# A nanobody against a HutD/Ves family protein from Kallipyga

The starting design was a 115-residue nanobody (VHH) that lay against strands and neighbouring loops of its target, a HutD/Ves family protein from Kallipyga, using all three CDRs and part of its framework. All structures and shifts in binding described here were predicted by computation, and none was checked by measurement.

Target sequence: MRIIPPDAFRRSTWSGGETTELTIFPEGENFKDRTFLFRISSASFTGTESVFSDFTGYQRYILPLAGSLWLAHADPQGQPLYRRDLVPYEVDYFSGAWTTQSGNSLDCRDFNLIVREDLPTQLAVLRPGEAYVPKRRGLLFAYSPADARIRLGSGDPQDLPAGHLALVEEEDALFLLEVVSAESPLVVGEVGVGEKAQKILLVEK

Starting nanobody: QVQLQESGGGLVQPGGSLRLSCAASGSISSLYAMGWYRQPPGKQREWVATIIGDGGTNYADSVKGRFAISRDNAKNTVYLQMNDLKPEDTAVYYCNAVPRRGASWGQGTQVTVSS

Residues are numbered sequentially along each chain, without an antibody numbering scheme.

Much of the interface followed the target's stretch from Pro80 to Asp85. The binder's Tyr37 and Trp105 rested on target Pro80, its Ala33 on Tyr82 and its Trp47 on Arg83, while its Val98 lay against the target's Leu81, Tyr82 and Trp98. Each candidate was made from the running best, initially this design.

## CDR2 and the neighbouring CDR1

The first candidate carried T57K, at a CDR2 threonine that had no lasting contact with the target. If this change were made, the prediction ran, binding would probably be improved, and Lys57 entered the running best.

The lysine made no lasting contact either, although the binder's Tyr37 gained a hydrogen bond to the backbone of target Leu81. The contacts at position 57 did not explain the gain.

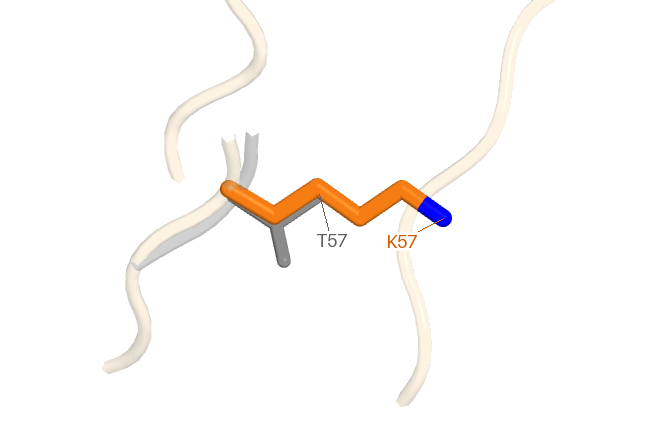
T57K is shown with the old side chain in gray and the new one in orange; target residues, blue in the close-ups, are too distant to be drawn here. Only one of the repeated predictions is pictured each time, with dashes for its possible hydrogen bonds; the text goes by what most predictions agree on, which may be fewer bonds.

N58L replaced a binder asparagine that lay against target Arg84 and Asp85, hydrogen bonding to the former and to the backbone of the latter. The predicted effect was much weaker binding, and Asn58 stayed.

The candidate could not be placed reliably on the target. Leucine is close to asparagine in size, but its side chain cannot form hydrogen bonds, so the loss of polar contacts was a plausible cause.

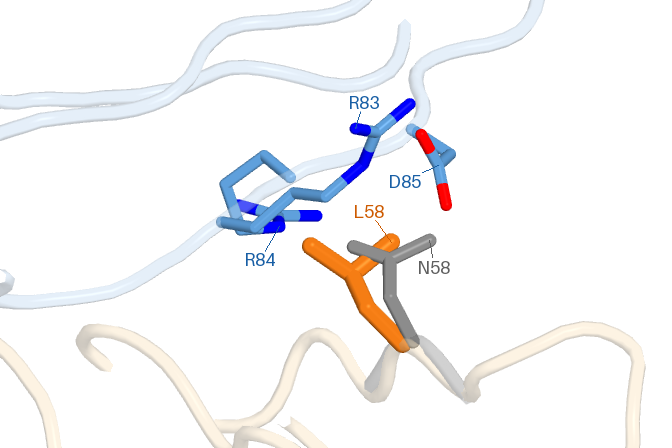
N58L is laid onto the earlier design's pose, beside target Arg83, Arg84 and Asp85.

The next candidate combined Y32E in CDR1 with I52T in CDR2. In the running best, Tyr32 nestled against the target's Tyr93, Phe94 and Trp98 and hydrogen bonded to its Gln59, while the binder's Ile52 leaned on target Arg84. Per the model, the pair probably impaired recognition severely, and it was set aside.

No dependable bound arrangement emerged. A charged glutamate would seem a poor substitute for a ring among aromatic neighbours, but this candidate alone could not separate the two changes.

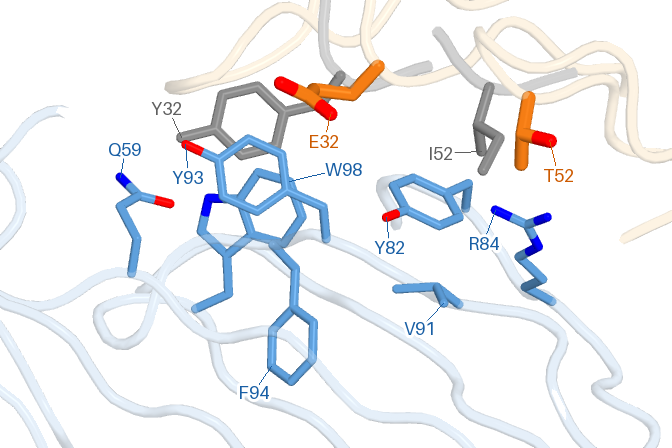
Y32E and I52T are shown with target residues including Gln59, Arg84, Tyr93, Phe94 and Trp98.

T50M altered a CDR2 threonine that sat against target Tyr82 and hydrogen bonded to the backbone of target Arg83. For predicted binding, the change was strongly detrimental, so Thr50 remained.

The modelled complex was too uncertain to reveal new contacts. Methionine is longer and has no hydroxyl, so it may have both removed the hydrogen bond and crowded the target's strand.

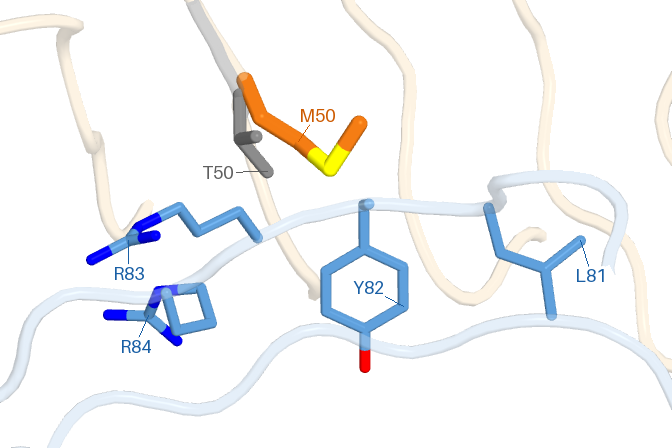
T50M is superimposed on the earlier design's pose, with target Leu81, Tyr82, Arg83 and Arg84.

I52T was then made alone, shortening the binder side chain that leaned on target Arg84. With this change, binding was expected to improve, and Thr52 was carried forward.

The threonine still rested on that arginine. It keeps isoleucine's branched shape while being smaller and more polar, which may suit a charged neighbour. The result also pointed to Y32E as the damaging member of the earlier pair.

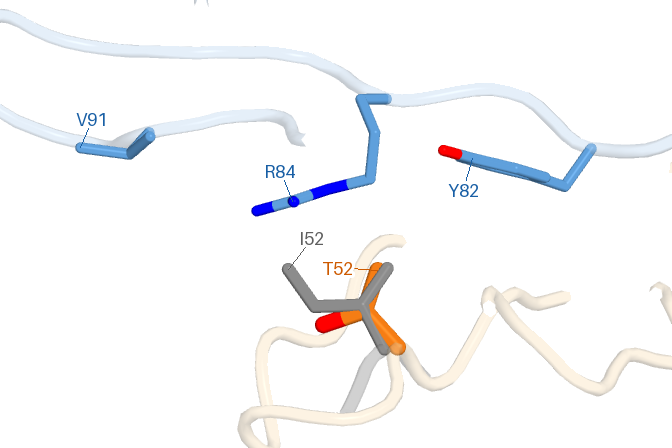
I52T is shown with target Tyr82, Arg84 and Val91.

## CDR3 and CDR2

R100L changed a CDR3 arginine. In the starting design it had formed a salt bridge with target Glu117 and a hydrogen bond from its own backbone to target Trp98, but in the running best it only grazed those residues and target Tyr93. The predicted effect was that binding became far weaker, and Arg100 was retained.

Leucine found no stable contact. A positive charge near the target's Glu117 may have mattered even without a persistent salt bridge, though such light contacts did not readily explain so large a loss.

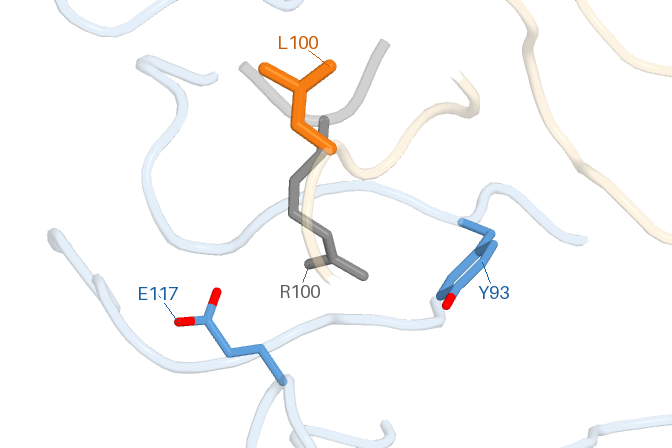
R100L is shown with target Tyr93 and Glu117.

Another candidate paired T50L with P99V. The binder's Thr50 still met target Tyr82 and the Arg83 backbone, while its Pro99 only brushed target Trp98. Per the model, recognition was probably much impaired, and neither change was kept.

Leu50 stayed against target Tyr82 but lacked the hydrogen bond, and Val99 touched as lightly as proline had. The nanobody shifted, gaining contacts from its Tyr32 to target Ser95 and its Arg100 to Glu117, plus a hydrogen bond from its Thr52 to Arg84. Meanwhile its Tyr37, Trp47 and Asn58 lost their packing on target Pro80, Arg83 and Arg84, respectively. Given T50M, position 50 was the likelier culprit, although it was not isolated here.

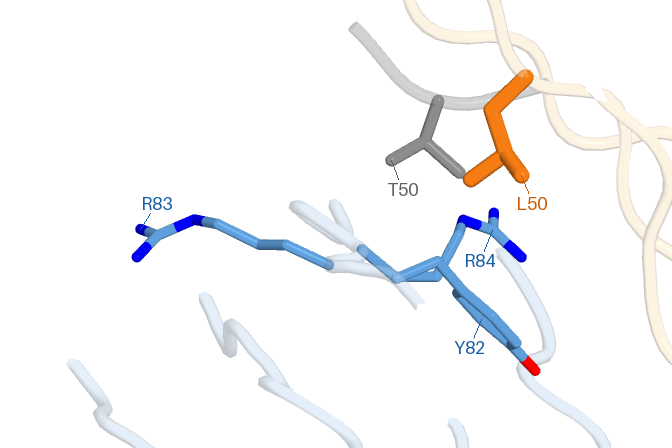
T50L is shown with target Tyr82, Arg83 and Arg84.

G56P and R100I came together, at a CDR2 glycine that skimmed target Arg84 and the CDR3 arginine that grazed target Tyr93, Trp98 and Glu117. For binding, the pair was computed to be highly detrimental, and the running best stood.

No trustworthy placement was found. Proline restricts a backbone that glycine leaves flexible, and isoleucine removed the same charge as leucine had, so either change could have been responsible.

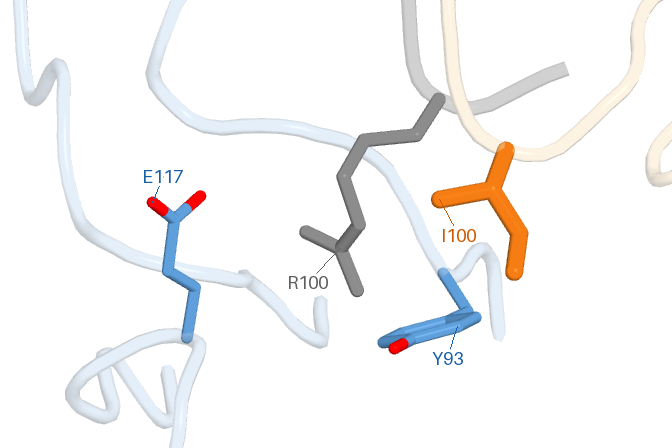
R100I is shown with target Tyr93 and Glu117.

## Around the target's Arg83 and Arg84

T52Q replaced the binder threonine resting on target Arg84. If it were made, predicted binding would be badly compromised, so Thr52 stayed.

The model settled on no convincing complex. Glutamine is polar too, so polarity alone could not account for threonine's advantage. The position seemed to prefer a compact side chain branched near the backbone, as both threonine and isoleucine are.

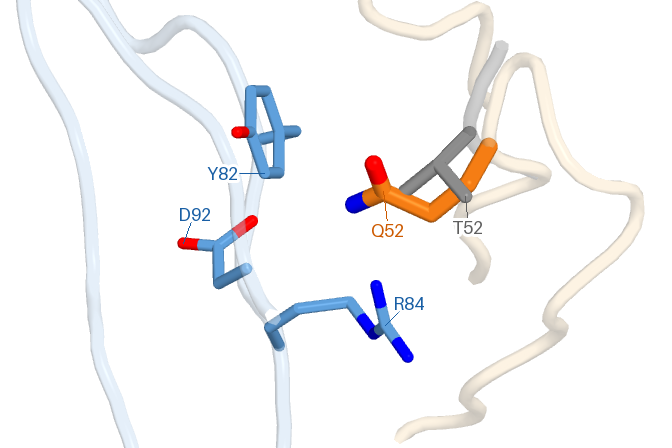
T52Q is shown with target Tyr82, Arg84 and Asp92.

T50E put an acid in place of the binder threonine that touched target Tyr82 and bonded to the Arg83 backbone. The expected effect was far weaker binding, and the change was dropped.

New contacts could not be assigned with confidence. Nearby target arginines might seem to invite glutamate, but threonine's hydrogen bond had been to the backbone. A longer, charged side chain probably could not reproduce that close fit.

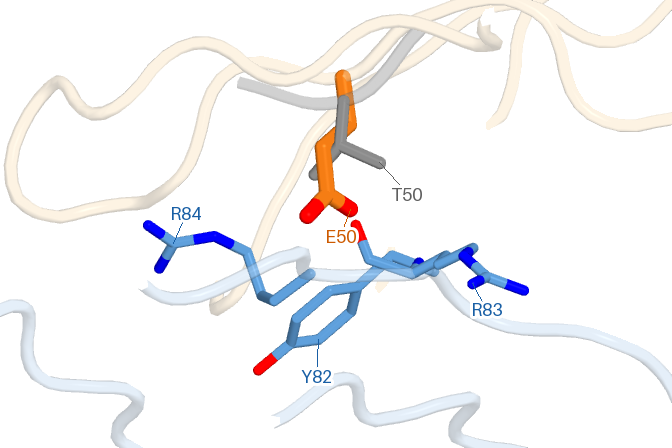
T50E is laid onto the earlier design's pose, near target Tyr82, Arg83 and Arg84.

N58S and P99S introduced two serines. The binder's Asn58 had packed and hydrogen bonded at target Arg84 and Asp85, and its Pro99 had brushed target Trp98. Per the model, the pair probably enhanced recognition, and both changes joined the running best.

Ser58 kept the hydrogen bonds to target Arg84 and the Asp85 backbone, though it now packed only against the arginine. Ser99 remained in faint contact with target Trp98, and the backbone of the binder's Lys57 gained a hydrogen bond to target Arg84. A smaller polar residue may have let CDR2 settle closer, or removing proline may have relaxed CDR3; neither change could be credited alone.

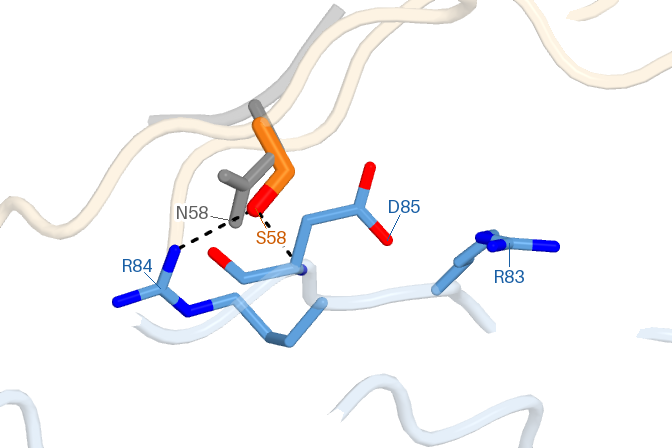
N58S is shown with target Arg83, Arg84 and Asp85.

## The aromatic patch and the target's Leu81 to Asp85 strand

Y32F was combined with T52I. The binder's Tyr32 had lain against target Tyr93, Phe94 and Trp98 and bonded to Gln59, and its Thr52 had rested on target Arg84. For modelled binding, the combination was very detrimental, and it was not adopted.

Phe32 preserved the aromatic packing but had no hydroxyl for target Gln59. Ile52 still met target Arg84, and the binder's Arg100 gained a hydrogen bond to target Tyr93. Because T52I undid an earlier gain, the loss could not be assigned to tyrosine's missing hydroxyl alone.

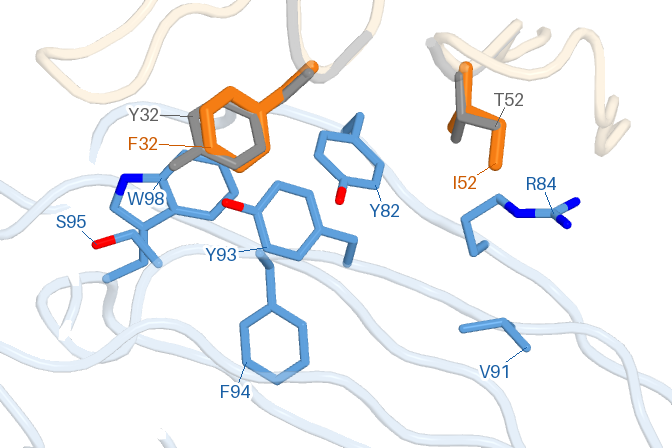
Y32F and T52I are shown with target residues including Arg84, Tyr93, Phe94 and Trp98.

D54G and N96Y changed a CDR2 aspartate in glancing contact with target Val91 and a CDR3 asparagine that hydrogen bonded to the backbone of target Leu81. If both were made, binding was predicted to be severely compromised, so neither went forward.

Gly54 had no persistent contact, and Tyr96 only skimmed target Leu81 and Tyr82, without the hydrogen bond. The bonds from binder Tyr32 to target Gln59 and from the binder's Lys57 backbone to target Arg84 also disappeared. The bulky ring may have fitted poorly beside the strand, though added flexibility from glycine could have contributed.

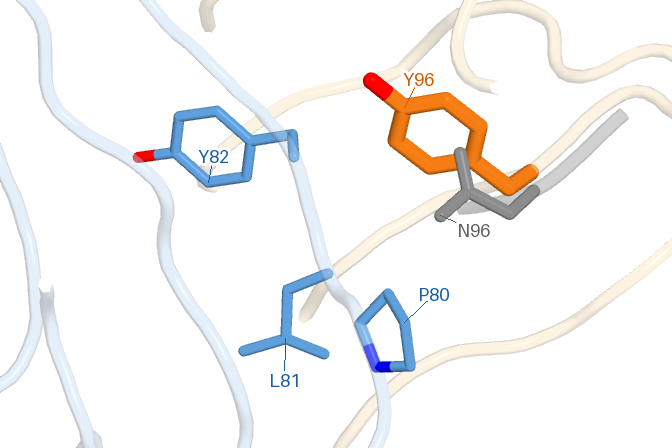
N96Y is shown with target Pro80, Leu81 and Tyr82.

S58P replaced the binder serine bonded to target Arg84 and the Asp85 backbone. The computed effect was much weaker binding, and Ser58 was kept.

Proline lay against target Tyr82 and Arg84 but made neither hydrogen bond, and the nanobody moved. Its Tyr32 now packed against target Gln59 and Ser95 without bonding to Gln59, its Trp47 met target Tyr82 as its Ala33 lost that contact, and its Tyr37 left target Pro80. Proline has neither a hydroxyl nor a backbone NH, so the result, like N58L, suggested that this position needed hydrogen bonding.

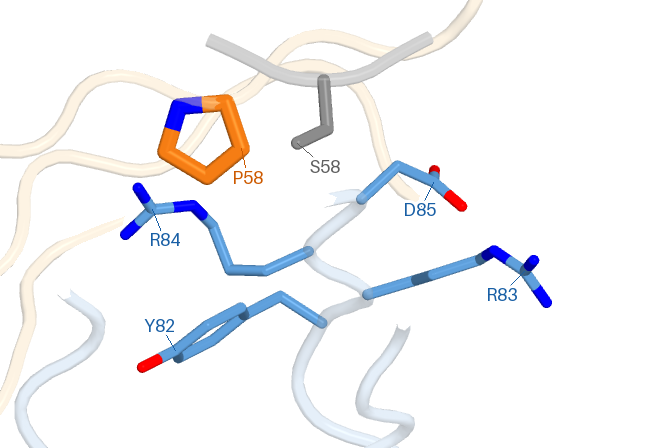
S58P is shown with target Tyr82, Arg83, Arg84 and Asp85.

T50R placed arginine where the binder's threonine met target Tyr82 and the Arg83 backbone. Per the model, it probably impaired recognition greatly, and the running best was unchanged.

No reliable complex was obtained. Repulsion from the target's arginines was possible, but neutral and acidic replacements had also fared badly. Excess size and loss of the hydroxyl offered the simpler shared explanation.

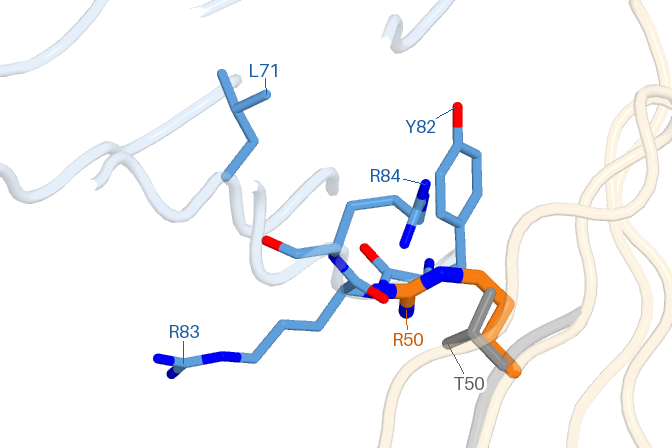
T50R is superimposed on the earlier design's pose, with target Leu71, Tyr82, Arg83 and Arg84.

## The interface as a whole

The best design overall carried I52T, T57K, N58S and P99S. It was predicted to bind far better than the start, and its interface was modelled with confidence.

Final nanobody: QVQLQESGGGLVQPGGSLRLSCAASGSISSLYAMGWYRQPPGKQREWVATITGDGGKSYADSVKGRFAISRDNAKNTVYLQMNDLKPEDTAVYYCNAVSRRGASWGQGTQVTVSS

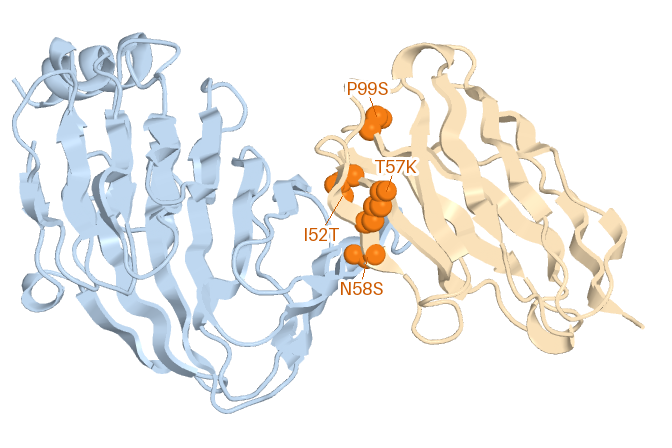
The whole final complex is shown with the target in pale blue, the binder in pale orange and the side chains that differ from the start as orange spheres.

The predictions favored compact polar binder residues along the target's Leu81 to Asp85 strand: Thr50 bonding to the Arg83 backbone, Thr52 against Arg84, serine or asparagine at 58 bonding to Arg84 and the Asp85 backbone, and probably Asn96 at the Leu81 backbone. They also favored keeping the binder's Arg100 and an aromatic residue, probably tyrosine, at its position 32, facing target Tyr93, Phe94 and Trp98. The binder's Lys57 helped for unclear reasons, while its Ala33, Tyr37, Trp47, Val98 and Trp105 supplied packing but were never varied.

The changes to avoid in the binder, by these predictions, were larger side chains at 50, glutamine at 52, leucine or proline at 58, leucine at 100 and, by inference, glutamate at 32.